User: What surface does this minibinder cover on its target, a cytochrome c-552/4 domain-containing protein from Acidobacteriota?

Target: MKASYGLVAGAFLLAAVGSSNAQHSYIGAEKCKMCHKLQYDSWLTTRHAKATETAKASTKWKFDASCLSCHATNKDEALSGVQCEACHGPGSDYKTMSIMKDREKAVANGLIIPTQETCNSCHDGKDHHKPVKFDRELVHAHKK

Starting binder: MKELTPEEERLYLDYFEDFEDEEEVREFFLFMRLSGDEDYSFALPDWVEDPEDMEALMDQIIRRRRELRS

The two are predicted to dock like this:
Amino acid sequence: MKASYGLVAGAFLLAAVGSSNAQHSYIGAEKCKMCHKLQYDSWLTTRHAKATETAKASTKWKFDASCLSCHATNKDEALSGVQCEACHGPGSDYKTMSIMKDREKAVANGLIIPTQETCNSCHDGKDHHKPVKFDRELVHAHKK
Amino acid sequence: MKELTPEEERLYLDYFEDFEDEEEVREFFLFMRLSGDEDYSFALPDWVEDPEDMEALMDQIIRRRRELRS
């Protein structure tokens, strides 16, 4: 059996599957600031940037882990607020210069270009999550 | 005074931590200087206004990165 099966099945499956898959990791909003300062600074003034704090301070709604899917990034309280990557996807593989300057490559490496559906994942009309109409200027400014 | 604040230095060093070598860092500074796309607005110190300032910034970051790796 089976010390070989327990170890080998786990080890072989992990080695065969996990080691070769590129996994997109969350890098945090601070690293987006390097190239997207205008977007970062404007986002910082929004309710999205305060979303975790707002949920924790609420007297109407009990704060628990179920809040984090919409009041944090990656359901991770340490990624406080609805950060860049909550809408654009985890940035470890599209943050590099050679990738992010080419939109098709960035999308291939995990960049999400937000649409109405991106907003609807949280702004779904249930409870206090009022629907919002997509507008690219709603959550951060753009250089022009 | 054309020096990085401790916070600016940390931002840059953190960002470049997983860059392979100095040439990649230099290429990123060239990208920052030449990019005019509306999607980019770089987190530059207030004193960086012209190409010479960008070079000074790059030289400071590369020097500090060498110091930390020596």

Reply: It covers a largely helical patch rich in methionine and lysine, spanning target residues Glu30 to Gln39 and Lys95 to Lys101, plus Lys143. The binder's first helix rests Leu11, Tyr12 and Tyr15 on target Met34, and its second places Phe28 and Phe31 on target Met97. A binder loop, Glu38 to Ala43, hydrogen-bonds along the target's backbone, while binder Asp18 forms a salt bridge with target Lys95. All structures and binding outcomes here are computed, with no affinity measurements behind them.

User: What does A43Y do in that binder loop?

Reply: It is predicted to boost binding and becomes the best design so far. Like alanine, tyrosine lies against target Lys33, Met34 and Lys37, with a backbone hydrogen bond to Met34. Its ring probably covers more of the methionine and the lysines' hydrocarbon stems. The binder's Leu11 also shifts from target Met34 to Glu30.

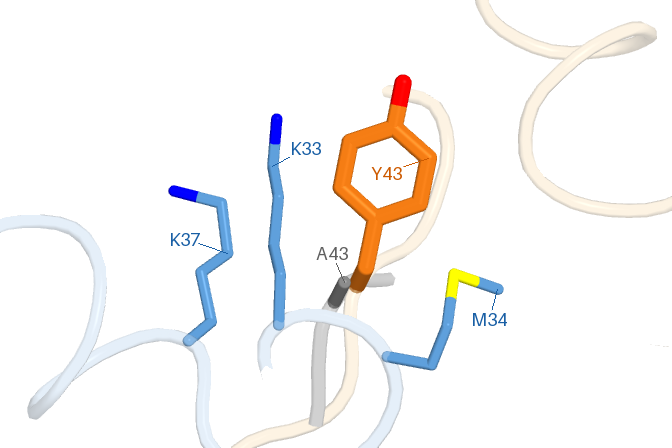
A43Y beside target Lys33, Met34 and Lys37, with the old side chain gray, the new one orange and target residues blue. Throughout, dashed lines are the polar contacts of just the one model drawn; the description keeps to bonds found in a majority of the models.

User: What about E9L, in the first helix, with Y43A?

Reply: This variant scores far below the best design so far, and the model cannot place it reliably. Binder Glu9 has no stable contact to lose, while Y43A removes the ring from target Lys33, Met34 and Lys37. The starting binder docks with alanine there, so that reversal alone seems an incomplete explanation.

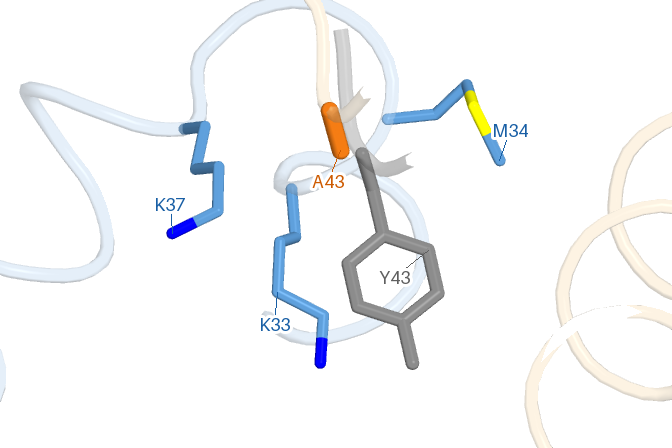
Y43A with target Lys33, Met34 and Lys37.

User: How does F31K fare in the second helix?

Reply: Predicted affinity is much lower, with no dependable binding arrangement. Binder Phe31 lies against target Met97 and Lys101. Lysine likely forfeits that nonpolar cover while bringing a positive charge near another.

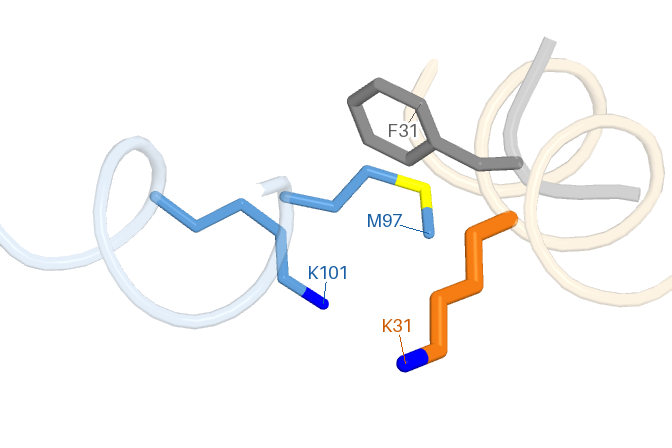
F31K laid onto the earlier design's pose, with target Met97 and Lys101.

User: And E27R/F31M, both in that helix?

Reply: The pair is far less likely to bind, by the model, and its placement is uncertain. Binder Glu27 only grazes target Met97, whereas Phe31 sits against it. Flexible methionine may substitute poorly for a flat ring, but the added arginine could also be responsible.

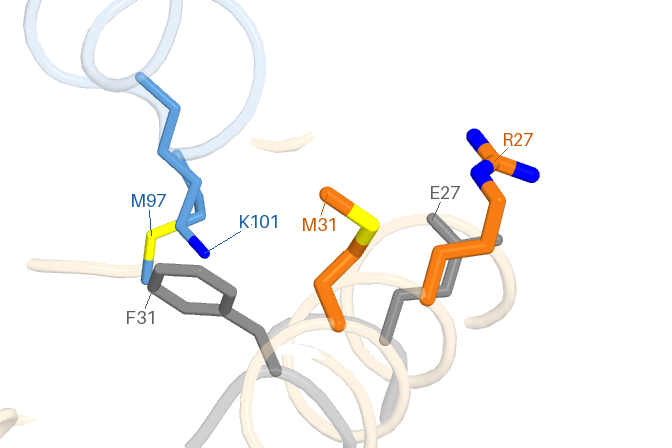
E27R/F31M with target Met97 and Lys101.

User: What happens with F31D?

Reply: It is predicted to diminish binding sharply, and no convincing complex emerges. Aspartate could in principle pair with target Lys101, but it is poor company for Met97. With both charges faring badly, the position appears to need nonpolar surface.

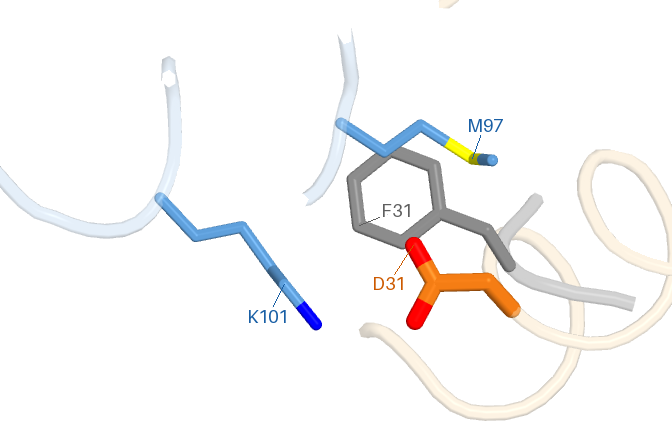
F31D laid onto the earlier design's pose, with target Met97 and Lys101.

User: What comes of E38S/Y40F in the loop?

Reply: Predicted affinity is higher, and both replacements carry forward. Binder Ser38 keeps the backbone hydrogen bond that Glu38 makes to target Lys143. Phe40, like the tyrosine, lies on target His36 and Met100, and it also reaches Lys101. Dropping the hydroxyl may help the ring settle there, though neither replacement can be credited separately.

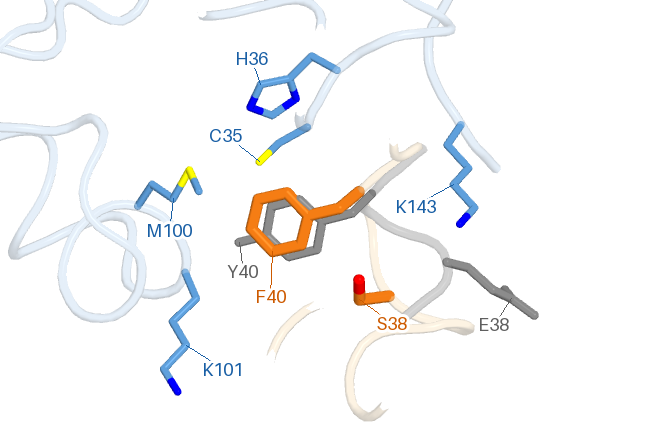
E38S/Y40F with target His36, Met100, Lys101 and Lys143.

User: And F40E/S41W?

Reply: The variant scores far below the best design so far and has no trustworthy docked position. Glutamate replaces the ring on target His36 and Met100. Binder Ser41 hydrogen-bonds closely with the target backbone from Cys35 to Leu38, where tryptophan may not fit. Either change could disrupt the loop.

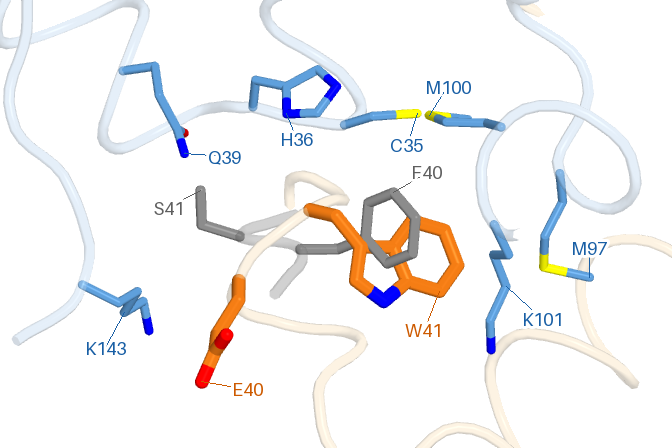
F40E/S41W with target Cys35, His36, Gln39, Met100 and Lys101.

User: What does D14N do in the first helix?

Reply: It makes binding more likely, by the model, and joins the best design so far. Binder Asp14 puts a negative charge near target Glu30, while the similarly sized, neutral asparagine just brushes Glu30 and Lys31. Relief of that repulsion is the likely benefit.

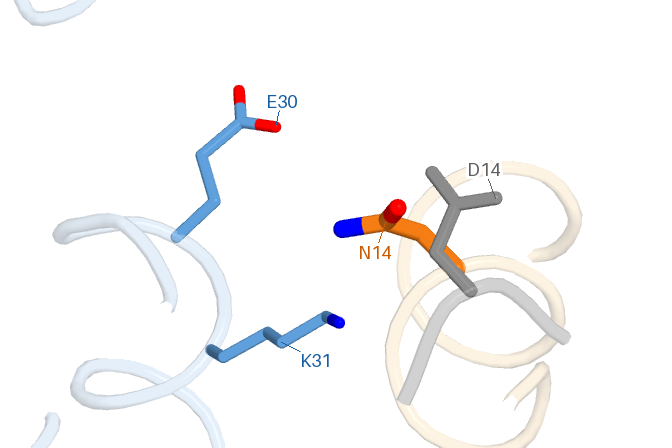
D14N with target Glu30 and Lys31.

User: How about E27T?

Reply: Predicted affinity is about the same, so the binder keeps Glu27. Threonine rests against target Met97, which glutamate hardly reaches, but the closer contact brings no evident gain.

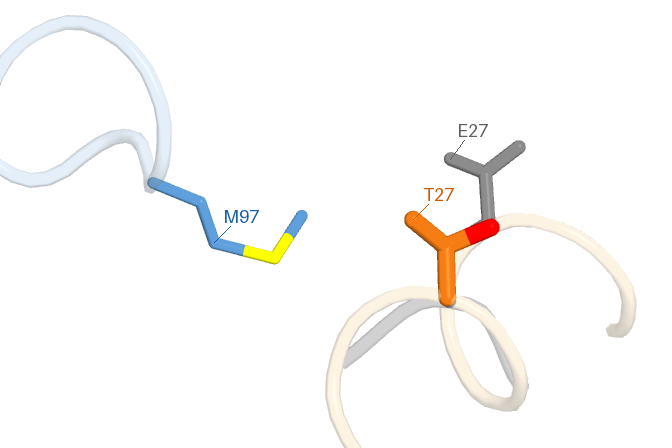
E27T with target Met97.

User: What is the result of F31Y/Y43A?

Reply: It is predicted to diminish binding greatly. Binder Tyr31 still meets target Met97, and Ala43 keeps the tyrosine's partners, so the contacts explain little. The smaller surface at position 43 may matter, as may the new hydroxyl at 31.

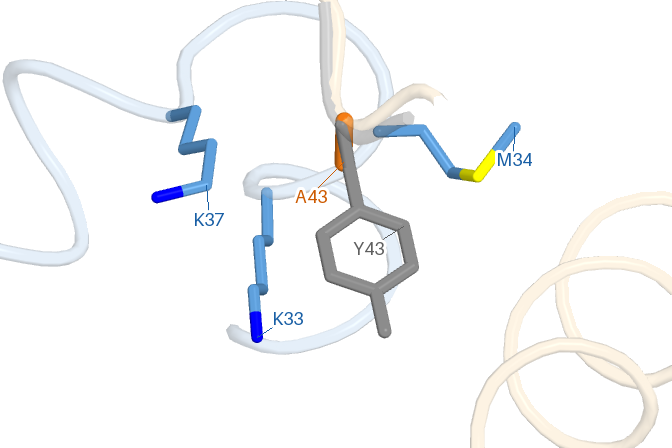
Y43A with target Lys33, Met34 and Lys37.

User: And F28N, in the second helix?

Reply: It scores level with the best design so far and is not retained. Binder Phe28 lies against target Cys35 and Met97. Asparagine gives up Cys35 but stays on Met97 and hydrogen-bonds to its backbone, while binder Tyr15 gains hydrogen bonds with target Lys95. These may offset the missing ring.

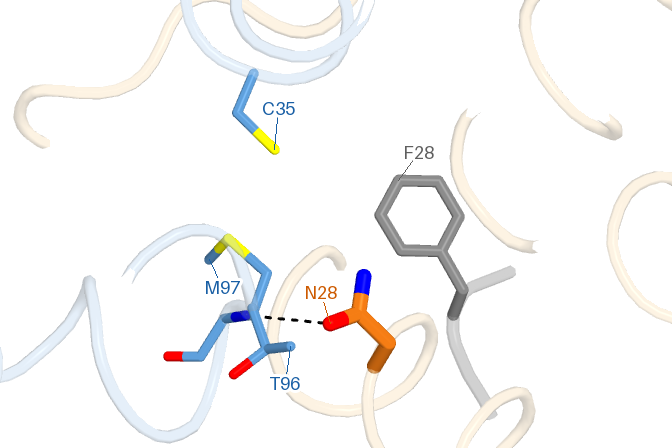
F28N with target Cys35, Thr96 and Met97.

User: What about F19H, between those helices?

Reply: By the model, this variant is much less likely to bind. Binder Phe19 only skims target Lys95, whereas histidine hydrogen-bonds to that residue's backbone and touches Met97. Binder Ser38 loses its bond to target Lys143, but the contacts hardly account for so large a drop. Phenylalanine may help support the binder's own fold.

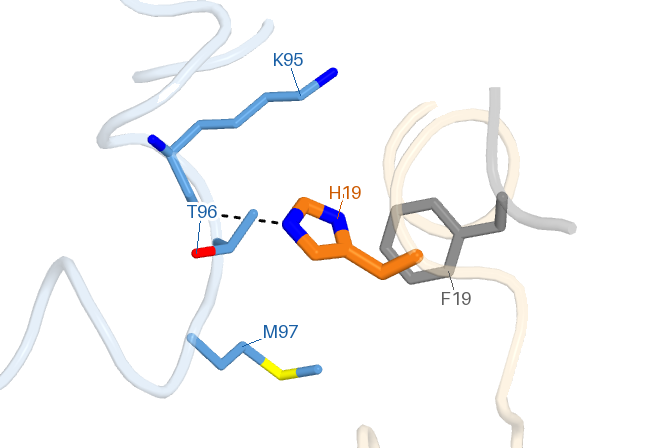
F19H with target Lys95, Thr96 and Met97.

User: How does N14M compare?

Reply: Predicted binding is essentially unchanged, and the binder's Asn14 stays. Methionine makes fuller contact with target Glu30 and Lys31, which suggests that shedding the negative charge matters more here than adding surface.

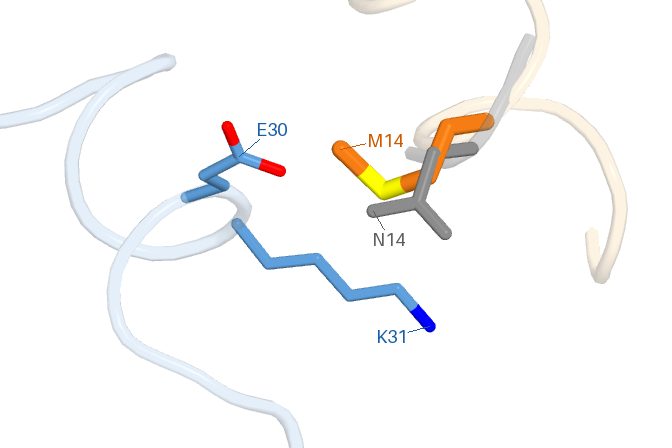
N14M with target Glu30 and Lys31.

User: What does S38E/Y43A do?

Reply: Predicted affinity is lower. Binder Glu38 only brushes target Lys143, without serine's backbone hydrogen bond, and Ala43 offers less surface to target Lys33, Met34 and Lys37. The decline fits the earlier gain from tyrosine, although both reversals may contribute.

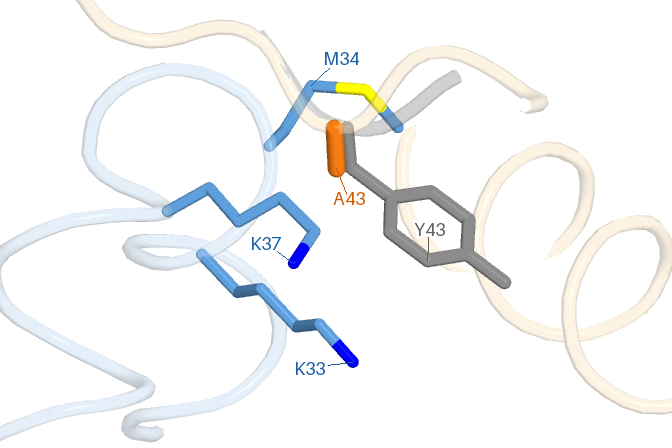
Y43A with target Lys33, Met34 and Lys37.

User: And L11M, in the first helix?

Reply: The variant is about as likely to bind, by the model, so the binder retains Leu11. Leucine touches target Glu30, and methionine extends to Lys33 and Met34 too. Either nonpolar side chain seems adequate.

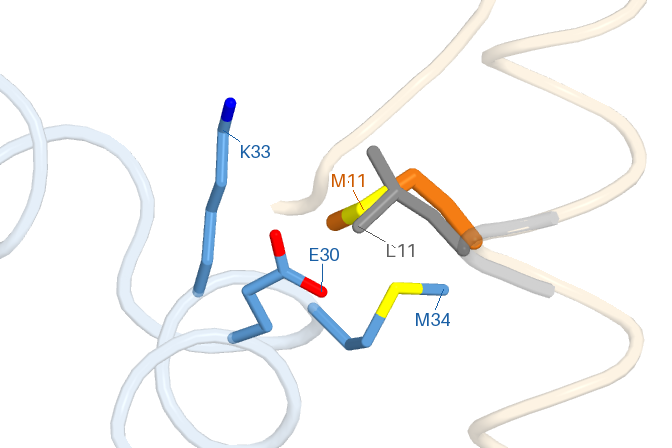
L11M with target Glu30, Lys33 and Met34.

User: How does F28M/Y43L turn out?

Reply: It scores far below the best design so far. Binder Met28 scarcely reaches target Cys35 and Met97, and Leu43 keeps target Met34 and Lys37 but loses Lys33. Since position 28 tolerates asparagine, losing the tyrosine is the likelier cause, though methionine is not cleared.

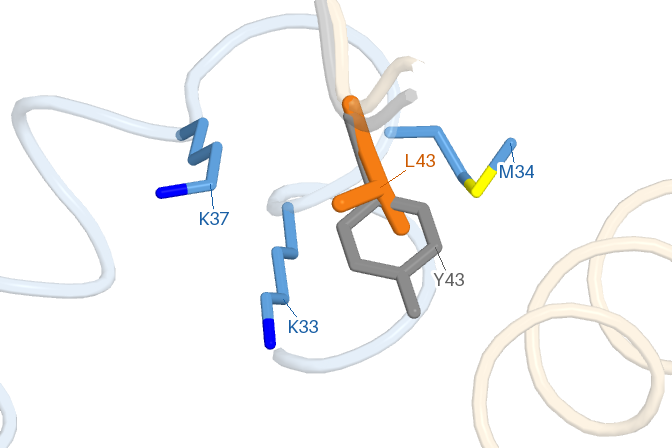
Y43L with target Lys33, Met34 and Lys37.

User: What about Y15F/F42I?

Reply: Together they are predicted to diminish binding substantially. Binder Phe15 still lies on target Lys31 and Met34, and Ile42 still meets target Cys35, so the contacts leave the drop unexplained. The missing hydroxyl could matter, as could exchanging a flat ring for a branched side chain.

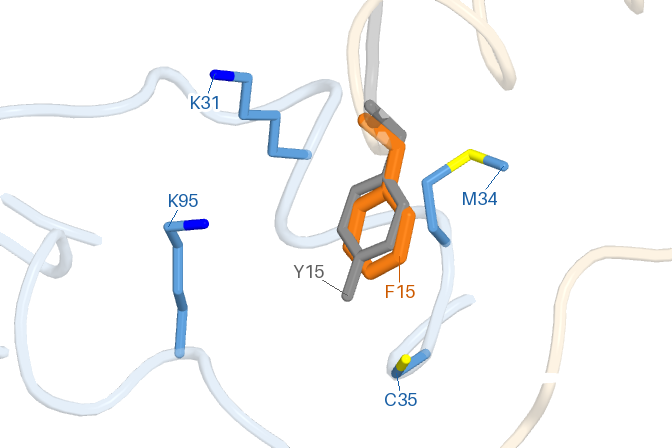
Y15F with target Lys31, Met34, Cys35 and Lys95.

User: And N14Y?

Reply: Predicted affinity holds roughly steady, and the replacement is not kept. Tyrosine settles against target Lys31, which asparagine only grazes, and binder Asp18 gains a salt bridge to that lysine. Neutral side chains of quite different sizes appear to serve equally at position 14.

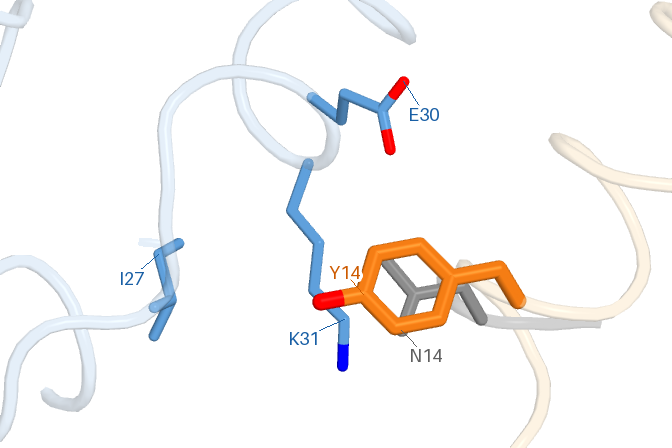
N14Y with target Ile27, Glu30 and Lys31.

User: What happens with D18K/S38D?

Reply: The variant is far less likely to bind, by the model, and cannot be positioned with confidence. D18K turns a salt bridge with target Lys95 into probable repulsion. S38D adds charge where the binder's backbone bonds to target Lys143. The charge reversal is a plausible cause, but it is not isolated.

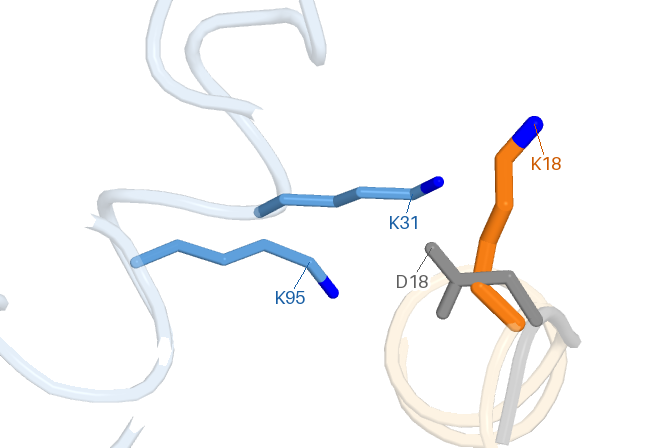
D18K laid onto the earlier design's pose, with target Lys31 and Lys95.

User: Which design is best overall?

Reply: The one carrying D14N/E38S/Y40F/A43Y. Its predicted affinity is far higher than the starting binder's, and its interface is modelled with confidence.

Final binder: MKELTPEEERLYLNYFEDFEDEEEVREFFLFMRLSGDSDFSFYLPDWVEDPEDMEALMDQIIRRRRELRS

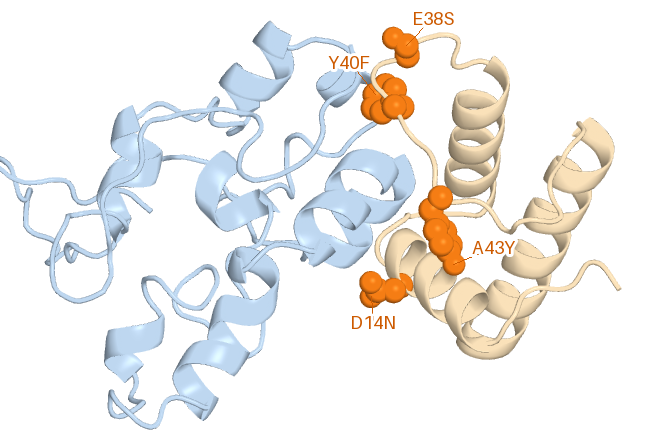
The whole final complex, with the target pale blue, the binder pale orange and side chains that differ from the start as orange spheres.

User: What does this target want from a binder?

Reply: The predictions favor aromatic rings over its methionines and lysine stems. The clearest cases are binder Tyr43 on target Lys33, Met34 and Lys37, and binder Phe31 on target Met97. The favored loop also puts Phe40 on target His36, Met100 and Lys101, Phe42 on target Cys35, and a small Ser41 along the target backbone, with Ser38 beside target Lys143. Binder Tyr15 covers target Lys31 and Met34, and binder Asp18 pairs with target Lys95. Evidence for positions 15, 18, 38 and 40 to 42 comes only from paired replacements.

Near target Glu30, the predictions favor a neutral residue at binder position 14, while positions 11, 27 and 28 allow some variation. They disfavor charge at binder position 31, histidine in place of Phe19, and giving up the ring at 43. Extra contacts alone are no assurance of higher predicted affinity.